Antibody Fv variants against a PilZ domain-containing protein

The target is a PilZ domain-containing protein, or possibly one domain of it. Its site spans several strands, adjoining loops and a helical stretch, mixing nonpolar side chains with polar and charged ones.

Target sequence: MIVEHFSNGDLNLHVCNISAHGFMVDDAHSLSRGDRVIIRLPVVGRIEAYVIWTRDERAGFQFERIIRLDDFVAIIDTLQPNPRLRRNR

Starting Fv: VH: QITLKESGPTLVKPTQTLTLTCTVSGFPLKIANIHWIRQPPGKALEWLGVIFVLSDTDYNAAFMSRLTITKDNSKNQVVLTMNNMDPVDTATYYCARSLGLYPQFDYWGQGTLVTVSS VL: DIQMTQSPSSLSASVGDRVTITCKASQDIDKWLAWYQQKPGKAPKLLIYDASTLHTGVPDRFSGSGYGTDFTFTISSLQPEDIATYFCQQLYSKFRTFGQGTKLEIK

Computed backbone of the complex, before any changes:
Amino acid sequence: MIVEHFSNGDLNLHVCNISAHGFMVDDAHSLSRGDRVIIRLPVVGRIEAYVIWTRDERAGFQFERIIRLDDFVAIIDTLQPNPRLRRNR
Amino acid sequence: QITLKESGPTLVKPTQTLTLTCTVSGFPLKIANIHWIRQPPGKALEWLGVIFVLSDTDYNAAFMSRLTITKDNSKNQVVLTMNNMDPVDTATYYCARSLGLYPQFDYWGQGTLVTVSS
Amino acid sequence: DIQMTQSPSSLSASVGDRVTITCKASQDIDKWLAWYQQKPGKAPKLLIYDASTLHTGVPDRFSGSGYGTDFTFTISSLQPEDIATYFCQQLYSKFRTFGQGTKLEIK
Repeated sequence: MIVEHFSNGDLNLHVCNISAHGFMVDDAHSLSRGDRVIIRLPVVGRIEAYVIWTRDERAGFQFERIIRLDDFVAIIDTLQPNPRLRRNR
Repeated sequence: QITLKESGPTLVKPTQTLTLTCTVSGFPLKIANIHWIRQPPGKALEWLGVIFVLSDTDYNAAFMSRLTITKDNSKNQVVLTMNNMDPVDTATYYCARSLGLYPQFDYWGQGTLVTVSS
Repeated sequence: DIQMTQSPSSLSASVGDRVTITCKASQDIDKWLAWYQQKPGKAPKLLIYDASTLHTGVPDRFSGSGYGTDFTFTISSLQPEDIATYFCQQLYSKFRTFGQGTKLEIK
């Protein structure tokens, strides 16, 4: 996914996990705690997030707000509309 | 009540493929991460892999050539497939949940003993 | 891979004793460590995560401390129901390495 870093410009990051509170990437070699980004998600559009931890080659981001559960379920359904048609990145 | 339950064969012959199913209840599978862990008799726990919310997977490098984890959110089921079983793969196999971005395993299944022998 | 080494491998203590178990990581894992309790024939249960944070519902006689490579798990006053094997787990890397376990018995 493309993530807009406020200082470093656009980053192409692999989002390997997501929740209503944030997301995790596994190619975070250029990120530090406190870095701020904008990510575009289905349903909610552009949302700000910031790095709350880095661990190994991974980073966890917290969204600026908690996504409502119904919106989060819709995001997941949009990102995985059909298991038989699921694509690898 | 949150539960995870492993099911599948308890006896497998060397070279055969093991297929185990983790059935979850008390939460929707599609919002959770499911890990597989095994414990050989009297030995340490070994993490095998995880399937994340969006169905990305991580595998332990020692097993990745013969290990596959898949899921069906509509059935609340996660499936472990391990090819080319050997007697050293005899263990109790567990599925476990981690929620959101928390990496720790907050709920575990009861486990199922799989014996690999002639 | 990050190796986790627990000490001791087994120990025996009396009800009411203070019990201490240590876990050492082969590299710096920050605070990313969990402790689990496994009773005989049962699945592990999460006790502590982030080295020192008690999981919901865990009695406060259980505690953890440490940072970096050296971590300590303590039972302040041993109870009969605490007979179990205790495992540490590093959560720093994607491989989720476990310690070999410490078997705790009551005299």

Binder residues are marked HC (heavy chain) or LC (light chain), and unmarked residues belong to the target. Numbering is sequential along each chain. All structures and effects on binding are a prediction model's plausible guesses, and none is measured.

Round 1. Glycine in place of HC Ser55, binder against the target: no predicted change from the running best. The serine, in CDR-H2, hydrogen-bonds to Gln80, whereas glycine makes no lasting contact, and HC Leu101 also leaves Met24. The bond appears dispensable. The starting design stays the running best.

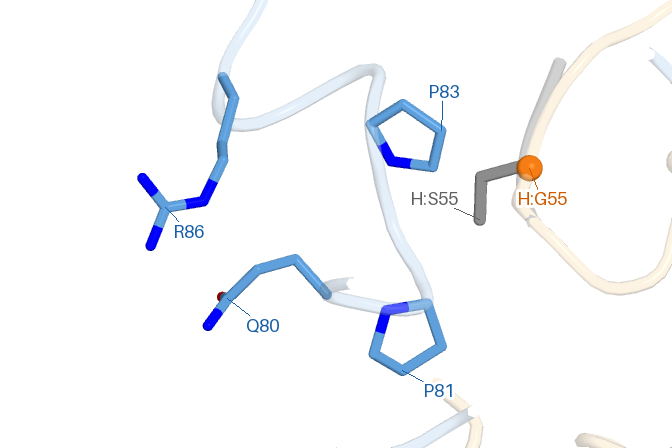
Glycine in place of HC Ser55 near Gln80 and Arg86, with the old side chain gray, the new one orange and target residues blue. Here and below, any dashes link polar atoms that lie close in one sampled model; only those that persist from model to model count as bonds in the text.

Round 2. Today's replacement is glutamine in place of HC Leu54. Predicted call: greatly reduces binding. This CDR-H2 leucine lies against Ile18, Leu79 and Gln80, and its backbone hydrogen-bonds to Gln80. The variant cannot be placed reliably on the target, but a polar amide plausibly suits this largely nonpolar patch poorly.

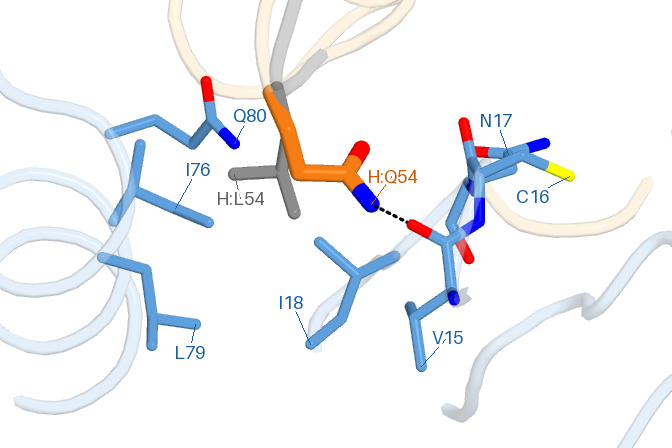
Glutamine in place of HC Leu54, with Ile18, Leu79 and Gln80.

Round 3. Modeling suggests that valine in place of HC Leu54, versus the running best, loosens binding sharply. Again there is no trustworthy bound arrangement to inspect. Valine is nonpolar but shorter, so it may fail to reach Ile18 and Leu79.

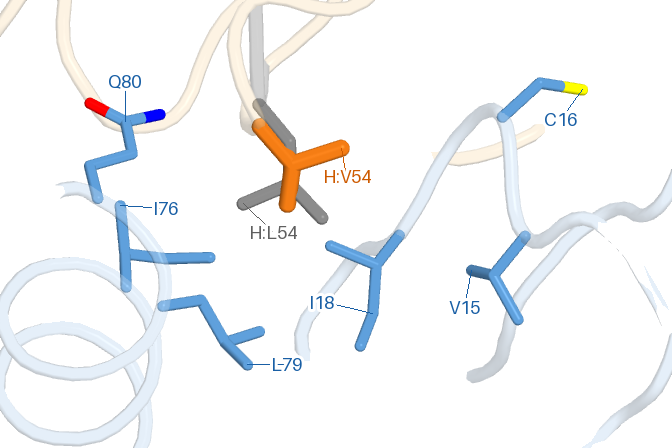
Valine in place of HC Leu54, with Ile18, Ile76 and Leu79.

Round 4. Here the binder carries aspartate in place of HC Ser55, and it matches the running best in predicted binding. Aspartate takes over the hydrogen bond to Gln80, and its charge brings no apparent advantage. Serine stays.

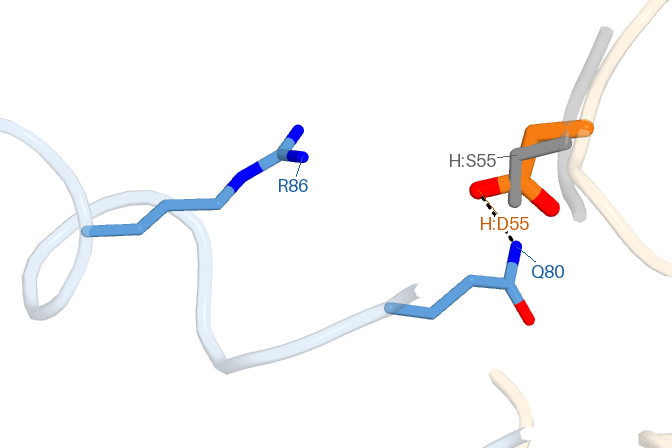
Aspartate in place of HC Ser55, with Gln80 and Arg86.

Round 5. Isoleucine in place of HC Leu54: a predicted regression from the running best. The modeled placement is too uncertain to supply new contacts. Isoleucine has leucine's size but branches nearer the backbone, which suggests that shape matters against Ile18 and Leu79.

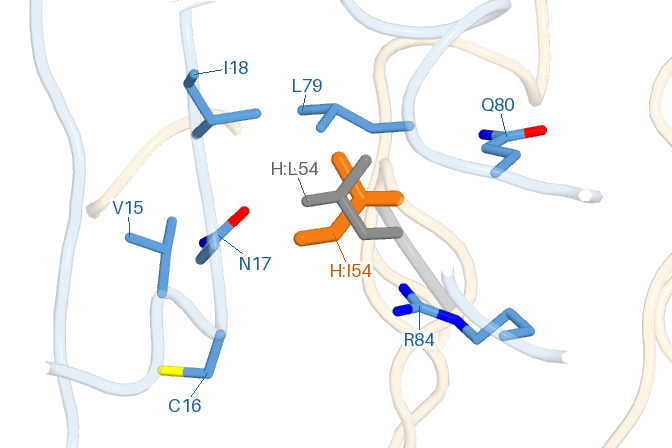
Isoleucine in place of HC Leu54, with Ile18, Leu79 and Gln80.

Round 6. Next is methionine in place of HC Asp56, in CDR-H2. Predicted call: leaves binding about the same. Aspartate hydrogen-bonds to His14, touches Cys16 and forms a salt bridge with Arg89. Methionine simply rests against His14 and Cys16, while HC Leu101 loses Met24. Packing may compensate for the lost polar contacts. The replacement is not kept.

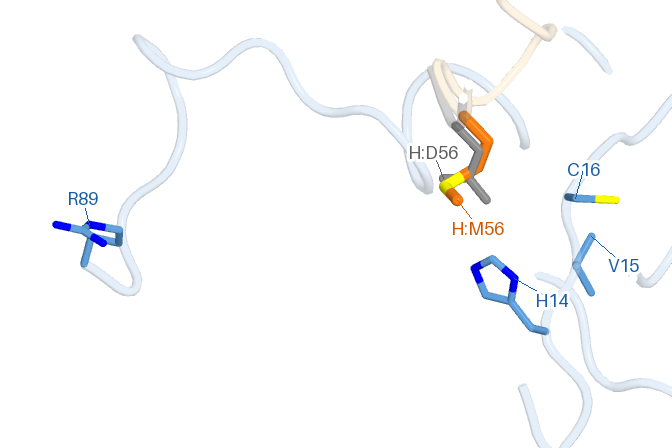
Methionine in place of HC Asp56, with His14, Cys16 and Arg89.

Round 7. The modeled complex suggests that tyrosine in place of HC Phe52, with glycine in place of HC Ser55, does not appreciably change binding. The CDR-H2 ring keeps Asn17 and Met24 but loses Cys16. Glycine only grazes Gln80, and HC Asn33 gives up its hydrogen bond to Asn17. A similar aromatic ring seems tolerated, though neither replacement is carried forward.

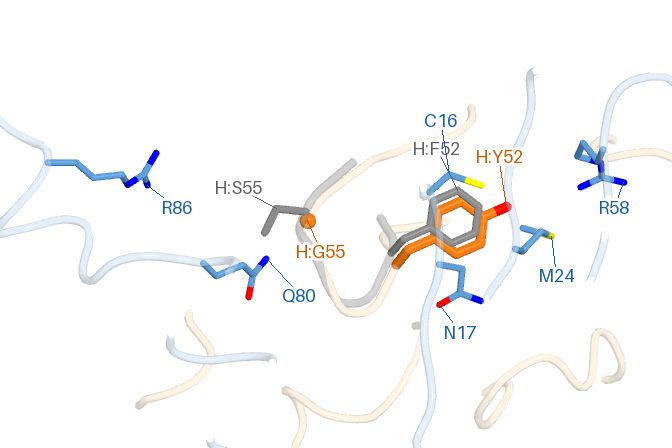
Tyrosine in place of HC Phe52 and glycine in place of HC Ser55, with Asn17, Met24 and Gln80.

Round 8. This binder carries serine in place of HC Phe52 and glutamate in place of LC Ser93, and is predicted to underperform the running best. Beforehand, the ring covers Cys16, Asn17 and Met24, while the CDR-L3 serine just brushes Asp56. No dependable complex emerges afterward. Losing the ring is a plausible cause, but the two effects cannot be separated.

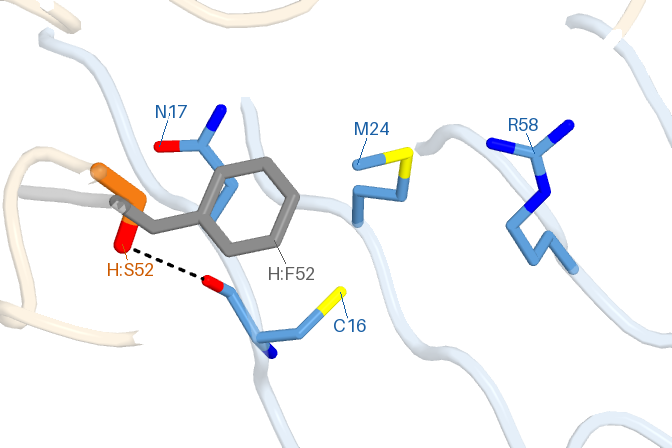
Serine in place of HC Phe52, with Cys16, Asn17 and Met24.

Round 9. Glutamate in place of HC Tyr102: a predicted improvement on the running best. Neither side chain holds a contact with the target from this CDR-H3 position, although HC Leu54 now also leans on Arg86. Negative charge may complement the target's arginines at a distance, but direct contacts do not explain the gain. This variant becomes the running best.

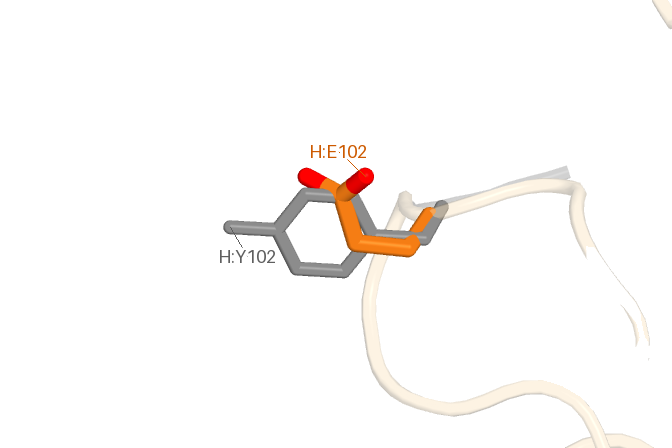
Glutamate in place of HC Tyr102, with no target residue close enough to draw.

Round 10. Today's pair is phenylalanine in place of HC Leu54 and glutamate in place of HC Asp58, both in CDR-H2. Predicted call: greatly reduces binding. Phenylalanine retains leucine's contacts and adds Val15 and Ile76, glutamate preserves the salt bridge to Arg58, and HC Leu101 gains Ile18. The contacts do not account for the drop. Either larger side chain could introduce strain, and neither can be blamed alone.

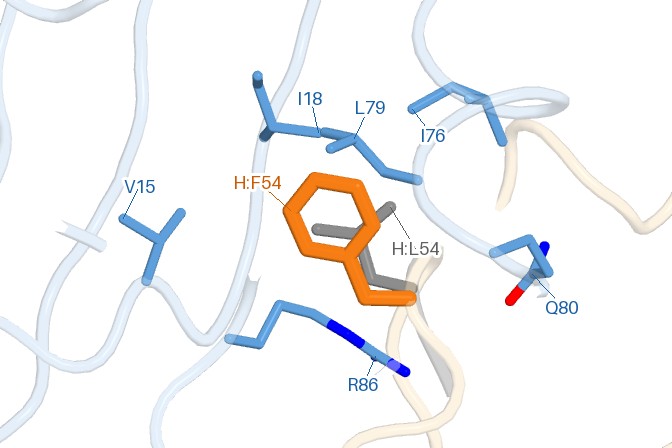
Phenylalanine in place of HC Leu54, with Val15, Ile18, Ile76 and Leu79.

Round 11. The modeled complex suggests that leucine in place of LC Lys94, versus the running best, loosens binding. Leucine keeps this CDR-L3 position against Arg58 and removes a close pairing of positive charges, which would ordinarily help. Elsewhere, Arg86 loses its packing and backbone hydrogen bond with HC Leu54 and its salt bridge with HC Asp56. Whether those losses cause the decline is unclear.

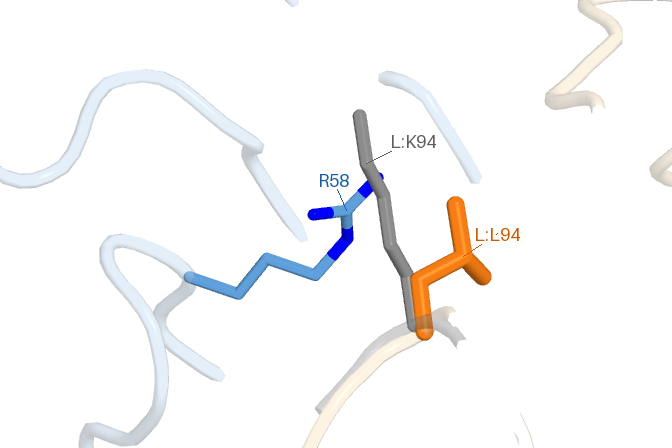
Leucine in place of LC Lys94, with Arg58.

Round 12. Here the binder carries valine in place of HC Lys30, and it outperforms the running best in predicted binding. This CDR-H1 position trades a salt bridge with Asp77 for nonpolar contact with Ile76 on the helix. Exposed salt bridges often contribute little, so covering Ile76 may be worth more. The same Arg86 contacts disappear as in round 11, making them a weak explanation for that result. Valine is carried forward alongside HC Glu102.

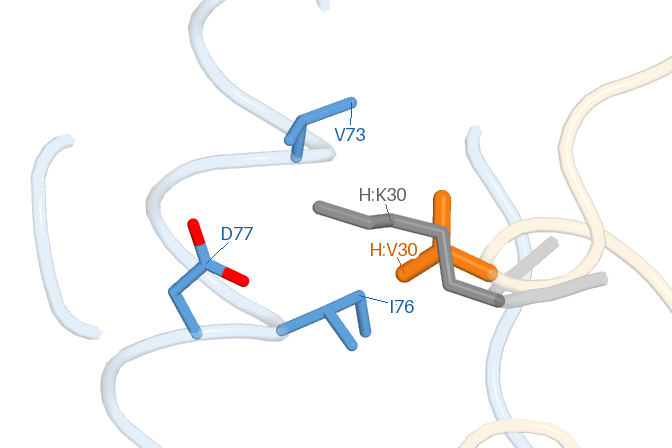
Valine in place of HC Lys30, with Val73, Ile76 and Asp77.

Round 13. Isoleucine in place of both HC Phe52 and HC Asp58: a large predicted regression from the running best. HC Ile52 keeps Asn17 but misses Met24, and HC Ile58 offers nothing for the lost Arg58 salt bridge. HC Asp56 releases His14 and Cys16, and the HC Gly100 backbone no longer bonds to Asn17. New packing by HC Val53, HC Leu54 and HC Leu101 apparently cannot compensate. Each replacement's share is unresolved.

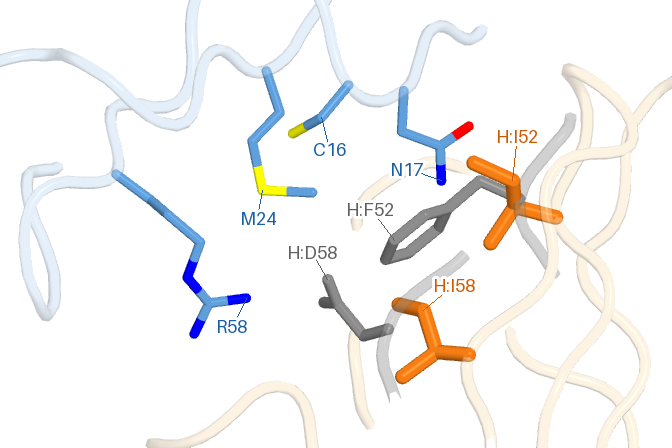
Isoleucine in place of HC Phe52 and HC Asp58, with Asn17, Met24 and Arg58.

Round 14. Next is histidine in place of HC Phe52. Predicted call: greatly reduces binding. Where phenylalanine sits against Asn17 and Met24, the smaller, more polar ring only skims Cys16 and Asn17. The salt bridge from HC Asp58 to Arg58 goes, as does packing by HC Asp56 on Cys16 and HC Pro103 on Arg55. HC Leu101 gains Met24 and LC Tyr92 gains a backbone hydrogen bond to Arg58, seemingly too little in return. A larger, less polar ring may steady the surrounding contacts.

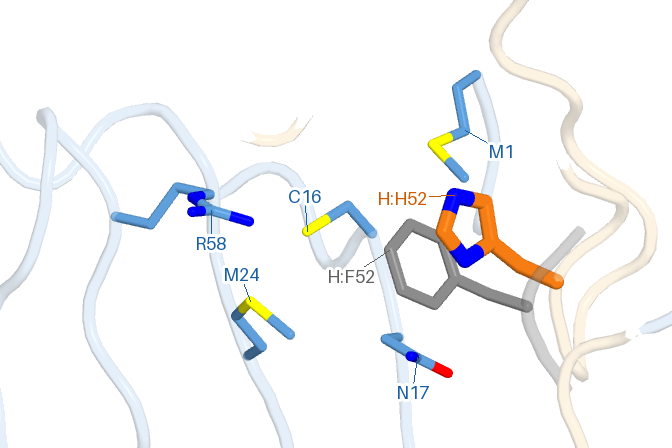
Histidine in place of HC Phe52, with Cys16, Asn17, Met24 and Arg58.

Round 15. The modeled complex suggests that glutamate in place of HC Leu101 loosens binding sharply. The CDR-H3 leucine nestles against Asn17, Gly22 and Phe23. Glutamate touches Gly22, Phe23, Met24 and Trp53 and hydrogen-bonds to Ser19 and the Phe23 backbone, while HC Asp56 loses Cys16. Those bonds probably cannot repay the cost of moving a charge from water into nonpolar surroundings.

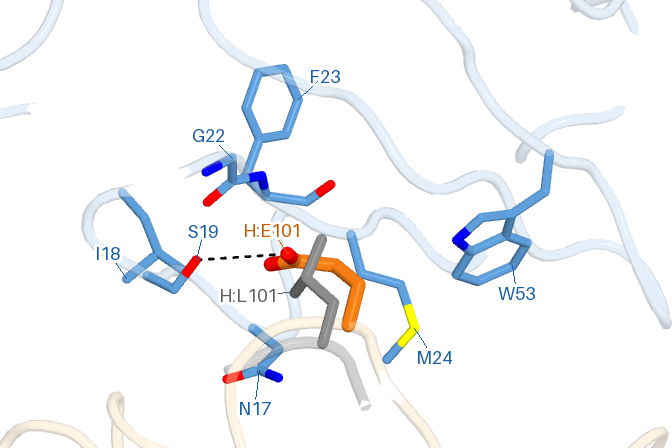
Glutamate in place of HC Leu101, with Ser19, Phe23, Met24 and Trp53.

Round 16. This binder carries glycine in place of HC Phe105 and threonine in place of LC Phe95, and is predicted to outperform the running best. Neither position, in CDR-H3 and CDR-L3 respectively, steadily touches the target before or after. HC Val53 gains a backbone hydrogen bond to Asn17, HC Leu101 reaches Met24, and LC Lys94 approaches the like-charged Arg58, while LC Tyr92 loses a backbone bond to Arg55. Removing bulk may let the loops settle differently, though neither replacement can be credited alone. Both are kept.

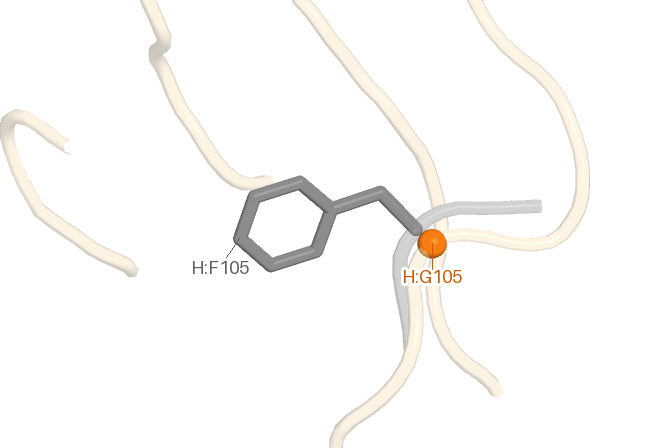
Glycine in place of HC Phe105, with no target residue close enough to draw.

The overall best is the round 16 design, carrying HC Val30, HC Glu102, HC Gly105 and LC Thr95. It is predicted to bind far better than the start, and its interface is modeled with confidence.

Final Fv: VH: QITLKESGPTLVKPTQTLTLTCTVSGFPLVIANIHWIRQPPGKALEWLGVIFVLSDTDYNAAFMSRLTITKDNSKNQVVLTMNNMDPVDTATYYCARSLGLEPQGDYWGQGTLVTVSS VL: DIQMTQSPSSLSASVGDRVTITCKASQDIDKWLAWYQQKPGKAPKLLIYDASTLHTGVPDRFSGSGYGTDFTFTISSLQPEDIATYFCQQLYSKTRTFGQGTKLEIK

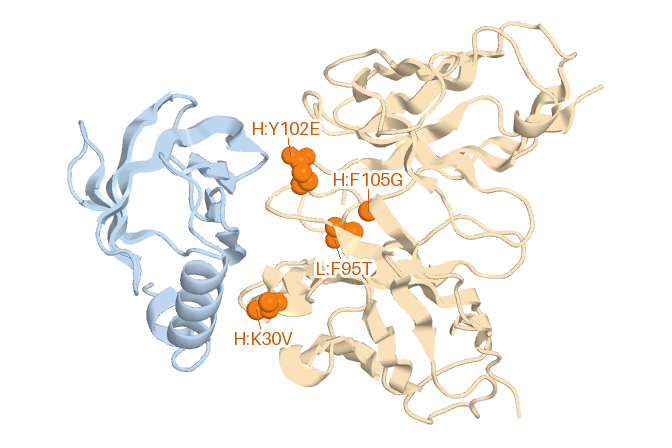
The whole final complex, with the target pale blue, the binder pale orange and side chains that differ from the start as orange spheres.

For this target, the predictions favor well-fitted nonpolar side chains: HC Leu54 against Ile18 and Leu79, phenylalanine or tyrosine at HC 52 over Asn17 and Met24, and HC Leu101 beside Phe23, Met24 and Trp53. Valine suits HC 30, facing Ile76. Around these, the final model holds hydrogen bonds to Asn17, a salt bridge from HC Asp58 to Arg58, and LC Trp32 and LC Tyr92 against Arg55, though none is tested in isolation. HC 55 and HC 56 tolerate the alternatives tried. Away from direct contact, the predictions favor glutamate at HC 102 and the pairing of HC Gly105 with LC Thr95.

They disfavor glutamine, valine or isoleucine at HC 54, histidine and probably other smaller side chains at HC 52, negative charge at HC 101, and leucine at LC 94. Added contacts alone are a poor guide to predicted binding, and shape and polarity appear to matter more.